Minibinder variants against a bacterial GNAT family acetyltransferase

The target was a bacterial acetyltransferase of the GNAT family, possibly a single domain of the full protein. Its binding site spanned a helical face, several strands and the adjoining loops, and mixed hydrophobic side chains with charged, mostly acidic ones.

Target sequence: MHILLETDRLKITEMTMDMAMDVHKNSLDEDIRRFVPDEVFETLEDAKETIEFIMSQYNATEGPLIYALITKEEDTNIGYVQLVPIGDGKWEIGYHVAKQYTGKGYATEAVNAFLPVITERVGISEVYGIRLLENKASGRVLEKCGFETFFTGEGPYHDGVYEISKSVWKKAVSGYCLQQGGV

Starting binder, 65 residues in two helices joined by a loop: MKLTLEELLQIGREIMKEIIKELNIEGAKKTGDSLDLGNASSSRVMREYMKVFAEVLRIYREQQQ

The two are predicted to dock like this:
Amino acid sequence: MHILLETDRLKITEMTMDMAMDVHKNSLDEDIRRFVPDEVFETLEDAKETIEFIMSQYNATEGPLIYALITKEEDTNIGYVQLVPIGDGKWEIGYHVAKQYTGKGYATEAVNAFLPVITERVGISEVYGIRLLENKASGRVLEKCGFETFFTGEGPYHDGVYEISKSVWKKAVSGYCLQQGGV
Amino acid sequence: MKLTLEELLQIGREIMKEIIKELNIEGAKKTGDSLDLGNASSSRVMREYMKVFAEVLRIYREQQQ
């Protein structure tokens, strides 16, 4: 298990093939079906194919980067957090927490910890959140993580046009101390 | 003649750059707007990645025969 980072309650790890059953089961969530149906893995084989793709991308910083959320208390795979390129050097945050683990602050905890680490790895300073306006739970997570909404209205999403929200997270300016004269 | 899996994966990433560009153009046309951020959603991008990746694996496996 390759750990990208840890939080108080989570290990955020690279996915491995032995996670396939959890990935499959976690995706059978009514909220995923409603808001992001392409992320429903109807069979174990679908989950395995997806994990194989995910594993192929960790050696690069140009494709999607998706990490498992593992609880420290029970070593339970409860979802994922991801960064996906959406063109013009721009990237979008994504995340999911399985229904039985929602309402506990896990998504906010994961996204807050993930953003500084993954943006440093990719070499970017801004990350976008794009959601259906009706997905209020996603909106609350993004707001708690310091995303600022800059658009609400009709826009493209998946295969259609819907009421959407677009928001942006900007990396804080480092408290970087300039080293003077020592060199 | 034969390409490594990583070489094929990189070709797939170059193809995806173009696909994402086309998705953003398509989205702008649907809303009547100029090119704008978020015309390609990450879930739509991921769907296209899975299609490209399936083709990468098919080509790679055929090279192994």
């Amino acid at each position: 298990m390759h750990i990208l980072l840890e939080t108080d309650r989570l290990k955020i790890t690279e996915m491995t093939m032995d996670m396939a059953m959890d990935v499959h089961k976690n995706s059978l969530d009514e909220d995923i079906r409603r808001f992001v149906p392409d992320e429903v893995f109807e069979t174990l084989e679908d989950a395995k194919e997806t994990i194989e793709f995910i594993m192929s991308q960790y050696n690069a910083t140009e494709g999607p980067l998706i990490y498992a959320l593992i609880t420290k208390e029970e070593d339970t795979n409860i979802g994922y957090v991801q960064l996906v390129p959406i063109g013009d050097g721009k990237w979008e945050i994504g995340y999911h927490v399985a229904k039985q683990y929602t309402g506990k602050g896990y998504a906010t905890e994961a996204v807050n910890a993930f953003l500084p680490v993954i943006t440093e790895r990719v070499g970017i300073s801004e990350v976008y959140g794009i959601r259906l306006l009706e997905n209020k739970a996603s909106g609350r997570v993004l707001e708690k993580c310091g995303f600022e909404t800059f658009f609400t209205g009709e826009g493209p999403y998946h295969d259609g046009v819907y009421e959407i929200s677009k928001s942006v997270w900007k990396k804080a300016v480092s408290g970087y101390c300039l080293q003077q004269g020592g060199v | 003649m034969k390409l490594t899996l990583e070489e094929l994966l990189q070709i797939g990433r170059e193809i995806m750059k173009e696909i994402i560009k086309e998705l953003n153009i398509e989205g702008a046309k649907k809303t009547g707007d100029s090119l704008d951020l978020g015309n390609a959603s990450s879930s739509r991008v991921m769907r296209e990645y899975m299609k490209v990746f399936a083709e990468v694996l098919r080509i790679y496996r055929e090279q192994q025969q």

All structures and binding outcomes were computed, not measured. Each design was made from and compared with the baseline, the best design up to that point. Mutated residues are always the binder's, and their contact partners are the target's.

1. The first design had tyrosine in place of Ile20 and Asn39, valine in place of Leu37 and lysine in place of Arg47. Ile20 had touched target Ile86, Asn39 had touched Pro156, and Arg47 had paired with Asp38 and Asp159. Leu37 had rested against Ile86, Lys90, Tyr128 and Phe150. Predicted binding was weaker. Val37 kept only a backbone hydrogen bond to Lys166, and Lys47 lost Asp159, losses that may have outweighed the tyrosines' packing around Ile86.

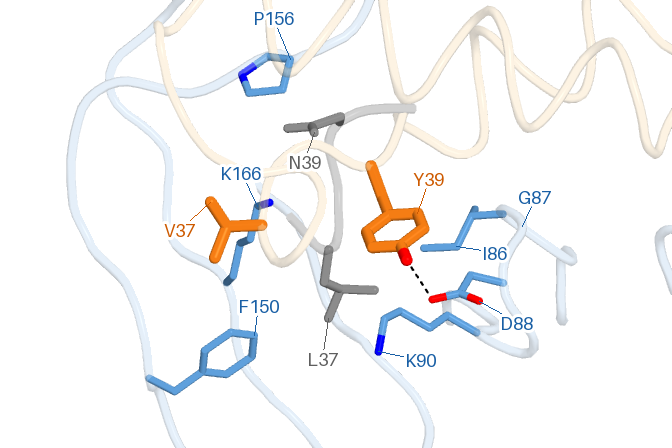
Valine in place of Leu37 and tyrosine in place of Asn39 near target Ile86, Lys90 and Phe150, with old side chains gray, new ones orange and target residues blue. Only one of the repeated predictions is pictured each time, with dashes for its possible hydrogen bonds; a bond that most other predictions lack is treated as absent in the text.

2. Arginine was put in place of Lys17, which formed a salt bridge with target Glu62, and leucine in place of loop residue Ser41, which touched Tyr157 and hydrogen-bonded to the His158 backbone. The mutations were predicted to be tolerated, leaving the baseline unchanged. Arg17 kept the bridge, and Leu41 packing on Ile130 perhaps offset the lost hydrogen bond.

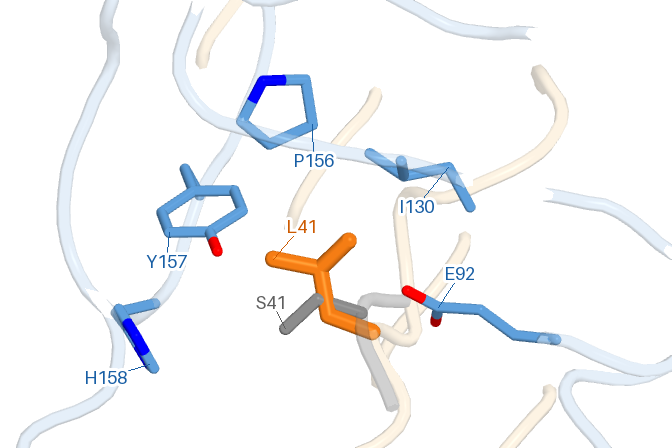
Leucine in place of Ser41, near target Ile130, Tyr157 and His158.

3. This design had arginine in place of Ser41, beside target Tyr157 and His158, and isoleucine in place of Val45, which touched Val84. Predicted binding was essentially unchanged. Arg41 retained Tyr157 and Ile45 shifted to Ile86, apparently an even exchange of hydrophobic partners.

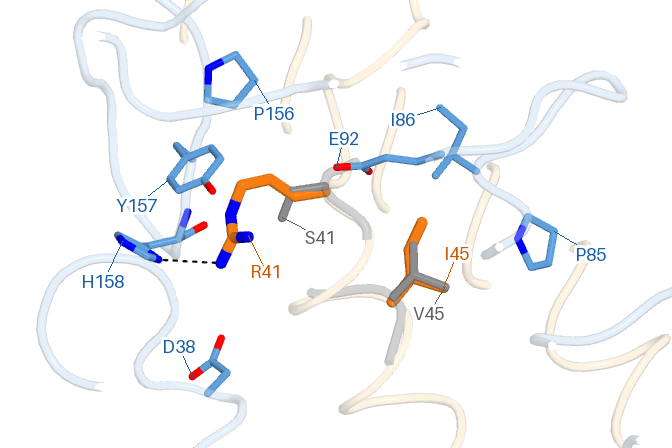
Arginine in place of Ser41 and isoleucine in place of Val45, near target Ile86 and Tyr157.

4. Proline stood in place of Arg13, phenylalanine in place of Lys30, tyrosine in place of Asp36 and leucine in place of Met50. Arg13 had hydrogen-bonded to target Gln57, Lys30 had contacted Asp159 and Val161, Asp36 had grazed Lys166, and Met50 had lain against Thr50 and Phe53. The calculation strongly disfavored the design and gave no reliable pose. Proline, lacking a backbone amide hydrogen, may have disrupted the first helix, although its effect was not isolated.

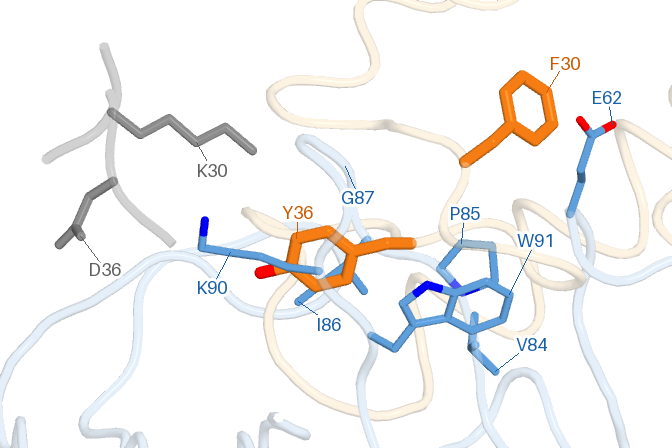
Tyrosine in place of Asp36 and phenylalanine in place of Lys30, overlaid on the baseline pose, with target Ile86 and Lys90.

5. Early in the second helix, arginine was put in place of Ser42, which touched target Val84 and hydrogen-bonded to Glu92, and lysine in place of Ser43, which made little contact. The calculation showed no preference. Arg42 formed a salt bridge with Glu92 and Lys43 with Glu39, but the cost of desolvating these charges may have cancelled the gain.

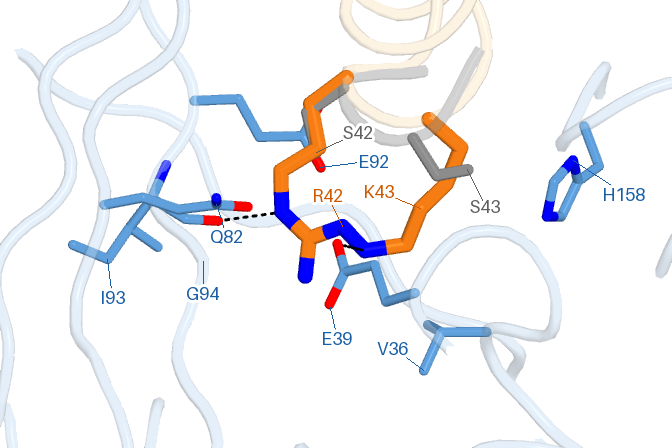
Arginine in place of Ser42 and lysine in place of Ser43, near target Glu39, Gln82 and Glu92.

6. Arginine in place of Lys17, the partner of target Glu62, was combined with alanine in place of Val45, which touched Val84. The pair was predicted to be tolerated, without benefit. Neither new residue held a steady contact, suggesting that the original interactions were dispensable.

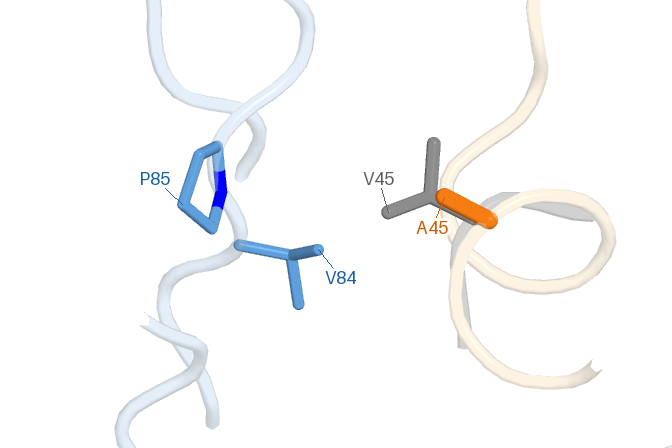
Alanine in place of Val45, near target Val84 and Pro85.

7. The mutations were lysine in place of Arg13, tryptophan in place of Ile20, asparagine in place of Ser42 and histidine in place of Arg44. The old residues' target partners included Gln57, Ile86, Glu92 and Asp159, respectively. The combination was predicted to be severely damaging. No dependable pose emerged, so contacts could not explain the result.

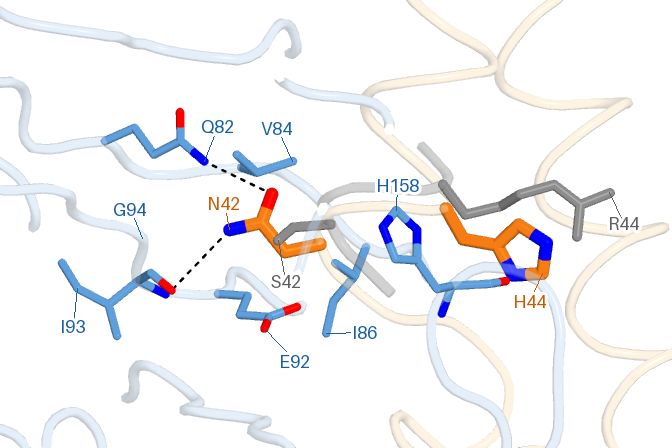
Asparagine in place of Ser42 and histidine in place of Arg44, with target Val84, Glu92 and His158.

8. Asparagine was put in place of Gly27, which grazed target Pro156, and phenylalanine in place of Leu37, which lay against Ile86, Lys90, Tyr128 and Phe150. The design was favored by the calculation and became the baseline. Asn27 packed against Pro156, while Phe37 exchanged Phe150 for Ile130 and lost the backbone bond to Lys166. Either larger side chain could have filled the interface better.

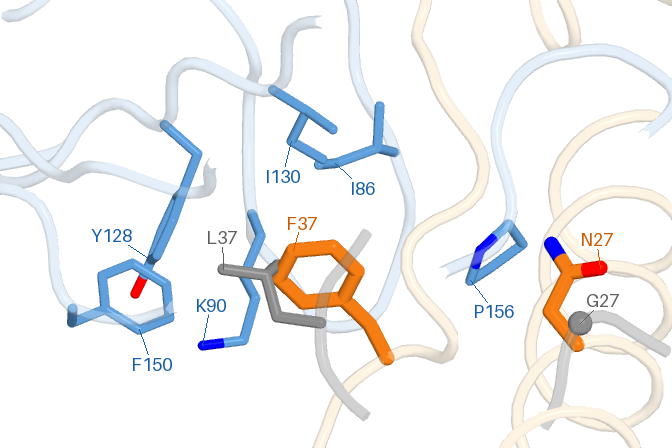
Phenylalanine in place of Leu37 and asparagine in place of Gly27, near target Tyr128, Ile130 and Pro156.

9. The second helix received alanine in place of Ser43, lysine in place of Arg44, isoleucine in place of Tyr49 and tyrosine in place of Phe53. Ser43 had made little contact, and Arg44 had engaged target His158 and Asp159. Tyr49 had covered target Phe53, Pro64 and Pro85, and binder Phe53 had touched target Glu52, Phe53 and Ser56. Predicted binding was far weaker. Ile49 lost Pro85 and Tyr53 lost Glu52 and Ser56, so reduced packing plausibly contributed.

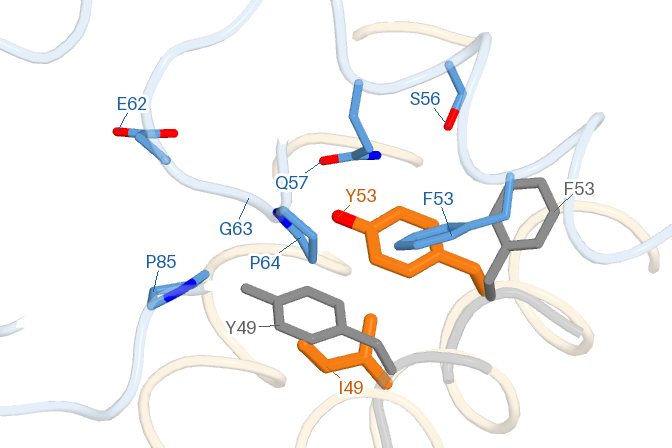
Isoleucine in place of Tyr49 and tyrosine in place of binder Phe53, near target Phe53, Ser56 and Pro64.

10. The sole mutation was lysine in place of Arg47, which formed salt bridges with target Asp38 and Asp159. It was predicted to be neutral. Lysine kept these bridges, suggesting that either cation suited this acidic patch.

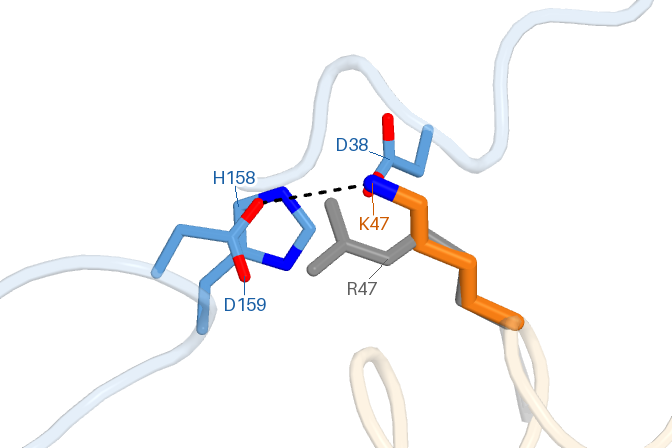
Lysine in place of Arg47, near target Asp38 and Asp159.

11. This design carried alanine in place of Gln10, tyrosine in place of Arg44, isoleucine in place of Val45 and aspartate in place of Phe53. Their former target partners included Glu62, Asp159, Val84 and Glu52, respectively. The set was predicted to destabilize the complex. Ala10 lost Glu62, Tyr44 lost the salt bridge, and Asp53 hydrogen-bonded to Ser56 but left Glu52. A carboxylate was probably a poor substitute for a ring beside this acidic helix, though it was not tested alone.

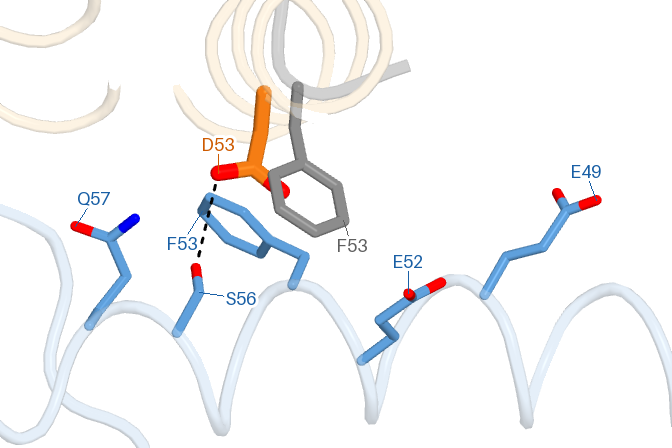
Aspartate in place of binder Phe53, near target Glu52, Phe53 and Ser56.

12. Phenylalanine was put in place of Leu57, a second-helix residue that only brushed target Glu52 in the baseline. Predicted binding was stronger, and the mutation was carried forward. Phe57 lay across target Glu52, Phe53 and Ser56, partly taking over from binder Phe53. The broader ring probably covered this helix more fully than leucine could.

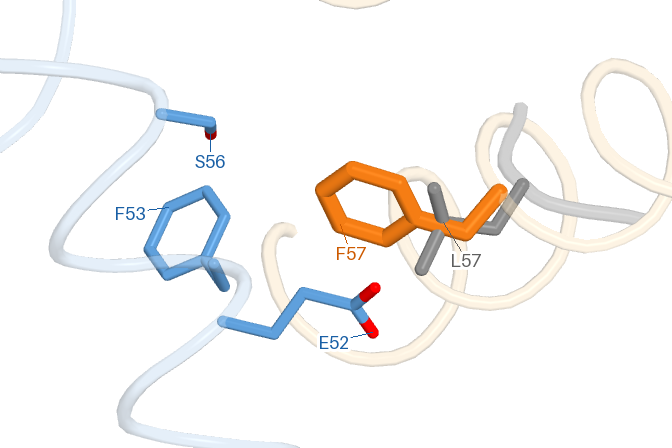
Phenylalanine in place of Leu57, near target Glu52, Phe53 and Ser56.

13. The first helix received tyrosine in place of Ile20, which touched target Ile86, and arginine in place of Lys30, which touched Val161. The design was disfavored by the calculation. Tyr20 added contacts with Pro85 and Gly87, but Arg30 lost Val161, and binder Gln10 and Arg13 lost their hydrogen bonds. The bulky ring may have displaced the helix, consistent with the other designs bearing an aromatic residue here.

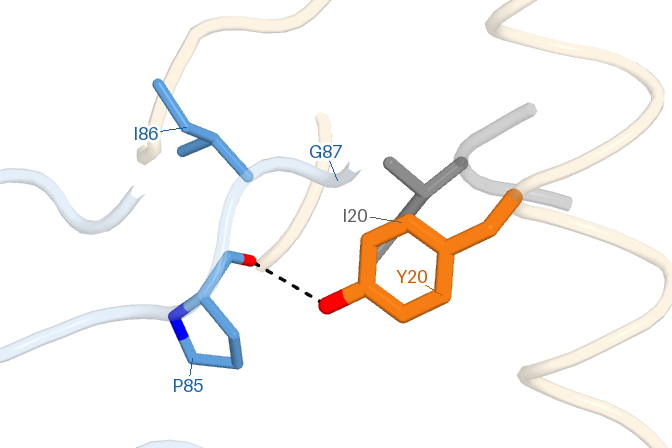
Tyrosine in place of Ile20, near target Pro85, Ile86 and Gly87.

14. Tyrosine was put in place of both Gln10, which hydrogen-bonded to target Glu62, and Phe37, which by now lay against Phe150, Phe151 and Lys166. Predicted binding stayed about the same. Tyr10 had no steady partner and Tyr37 kept only Phe151, so the lost contacts apparently mattered little.

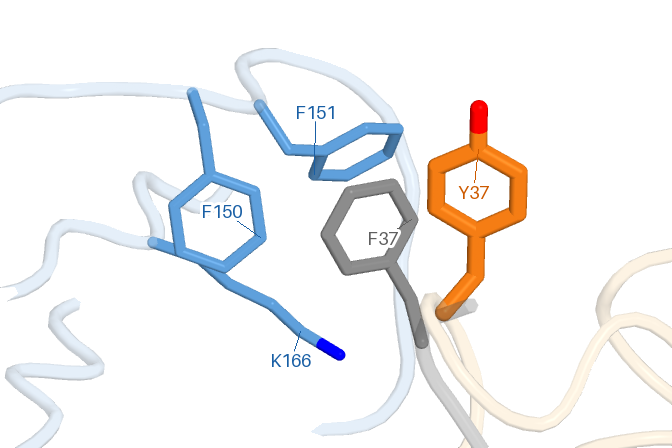
Tyrosine in place of Phe37, near target Phe150, Phe151 and Lys166.

15. Threonine in place of Leu9 accompanied tyrosine in place of Arg13, Asn39 and Phe57. Asn39 had engaged target Ile86 and Lys90, and the others had contacted the helix around Ser56. The design was predicted to destabilize the complex greatly. Tyr39 gained a hydrogen bond to Asp88, but Thr9 and Tyr13 lost Ser56, and Tyr57 lost target Glu52 and Phe53. A poorer fit along that helix was a likely contributor.

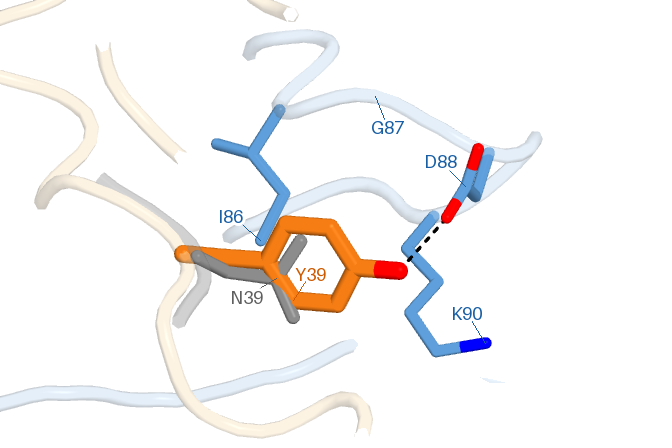
Tyrosine in place of Asn39, near target Ile86, Asp88 and Lys90.

16. Leucine stood in place of Phe37, valine in place of Ala40, glycine in place of Ser42 and lysine in place of Arg47. Phe37 had packed around target Phe150, Ala40 had made little contact, Ser42 had engaged Val84 and Glu92, and Arg47 had bridged Asp38 and Asp159. The set was predicted to be tolerated, and the baseline stood. Leu37 and Gly42 kept their backbone hydrogen bonds and Lys47 the salt bridges, which perhaps sufficed.

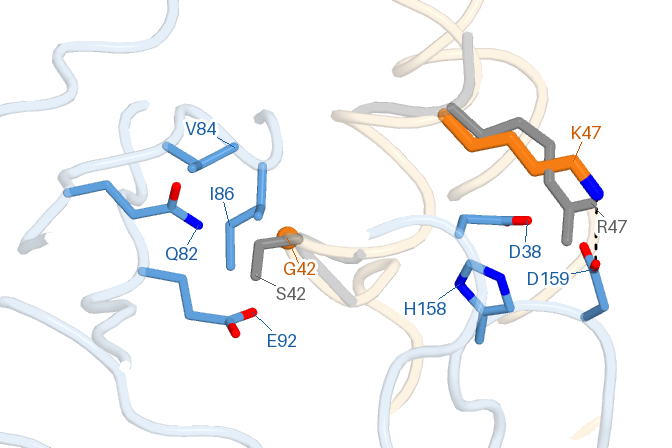
Lysine in place of Arg47 and glycine in place of Ser42, near target Asp38, Glu92 and Asp159.

17. Histidine was tested alone in place of Arg44, which touched target His158 and paired with Asp159. The calculation favored neither residue. His44 lost the salt bridge but hydrogen-bonded to the His158 backbone, possibly in compensation.

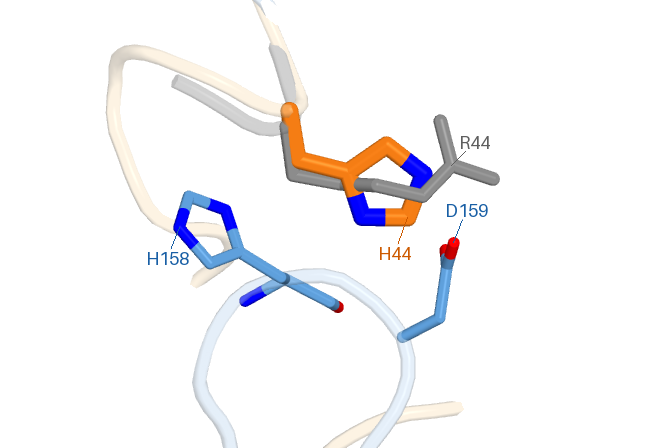
Histidine in place of Arg44, near target His158 and Asp159.

18. This design had glutamine in place of Asp33, leucine in place of Phe37, proline in place of Gly38 and asparagine in place of Ser43. Asp33 had lacked a steady partner, Phe37 had touched target Phe150, Phe151 and Lys166, Gly38 had grazed Lys166, and Ser43 had hydrogen-bonded to His158. The combination was predicted to be advantageous and became the baseline. Pro38 settled against Ile86, Lys90, Tyr128, Ile130 and Phe150, while Leu37 retained Phe150. Gln33 hydrogen-bonded to Lys166 and the Glu154 backbone, and Asn43 to Tyr157 and the His158 backbone. A stiffer, better-packed loop may have helped, though no mutation was isolated.

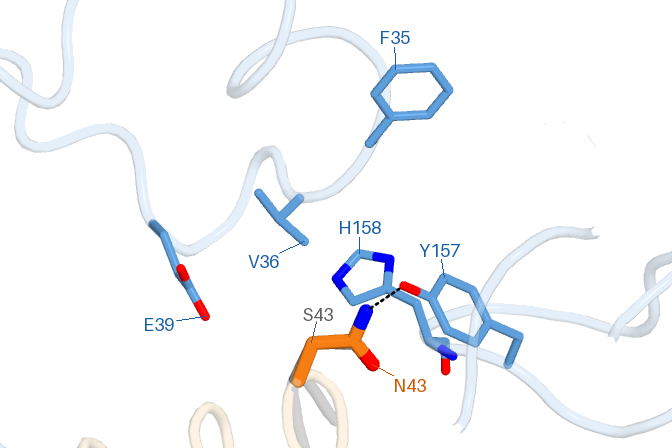
Asparagine in place of Ser43, near target Tyr157 and His158.

Design 18 was the best overall, with predicted binding far stronger than that of the starting binder. It carried Asn27, Gln33, Pro38, Asn43 and Phe57, with position 37 restored to leucine.

Final sequence: MKLTLEELLQIGREIMKEIIKELNIENAKKTGQSLDLPNASSNRVMREYMKVFAEVFRIYREQQQ

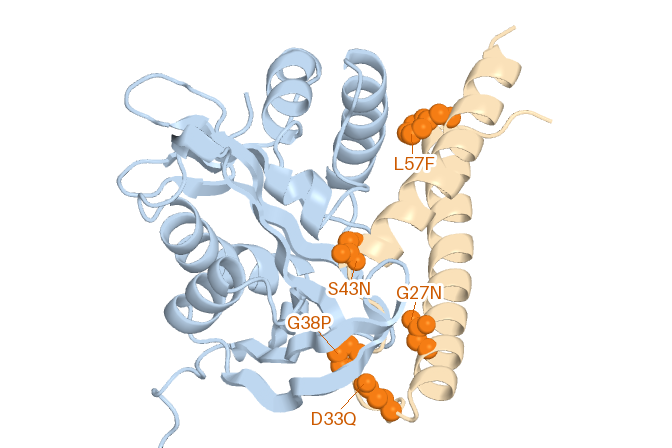
The final complex, with the target pale blue, the binder pale orange and side chains that differ from the start as orange spheres.

Overall, the predictions favored large hydrophobic side chains around target Phe53, supplied by binder Met46, Tyr49, Met50, Phe53 and Phe57, of which only Phe57 was tested alone. As a group, they favored Pro38 against the target's strands with hydrogen-bonding amides at binder positions 33 and 43. Either arginine or lysine at position 47 suited target Asp38, and positions 41, 42 and 45 accepted varied side chains. On the first helix, the favored designs kept Leu9, Arg13 and Ile20. The calculation disfavored designs with an aromatic residue at position 20 or 39, or without binder Arg13, Tyr49 or Phe53, although each of these mutations came with others.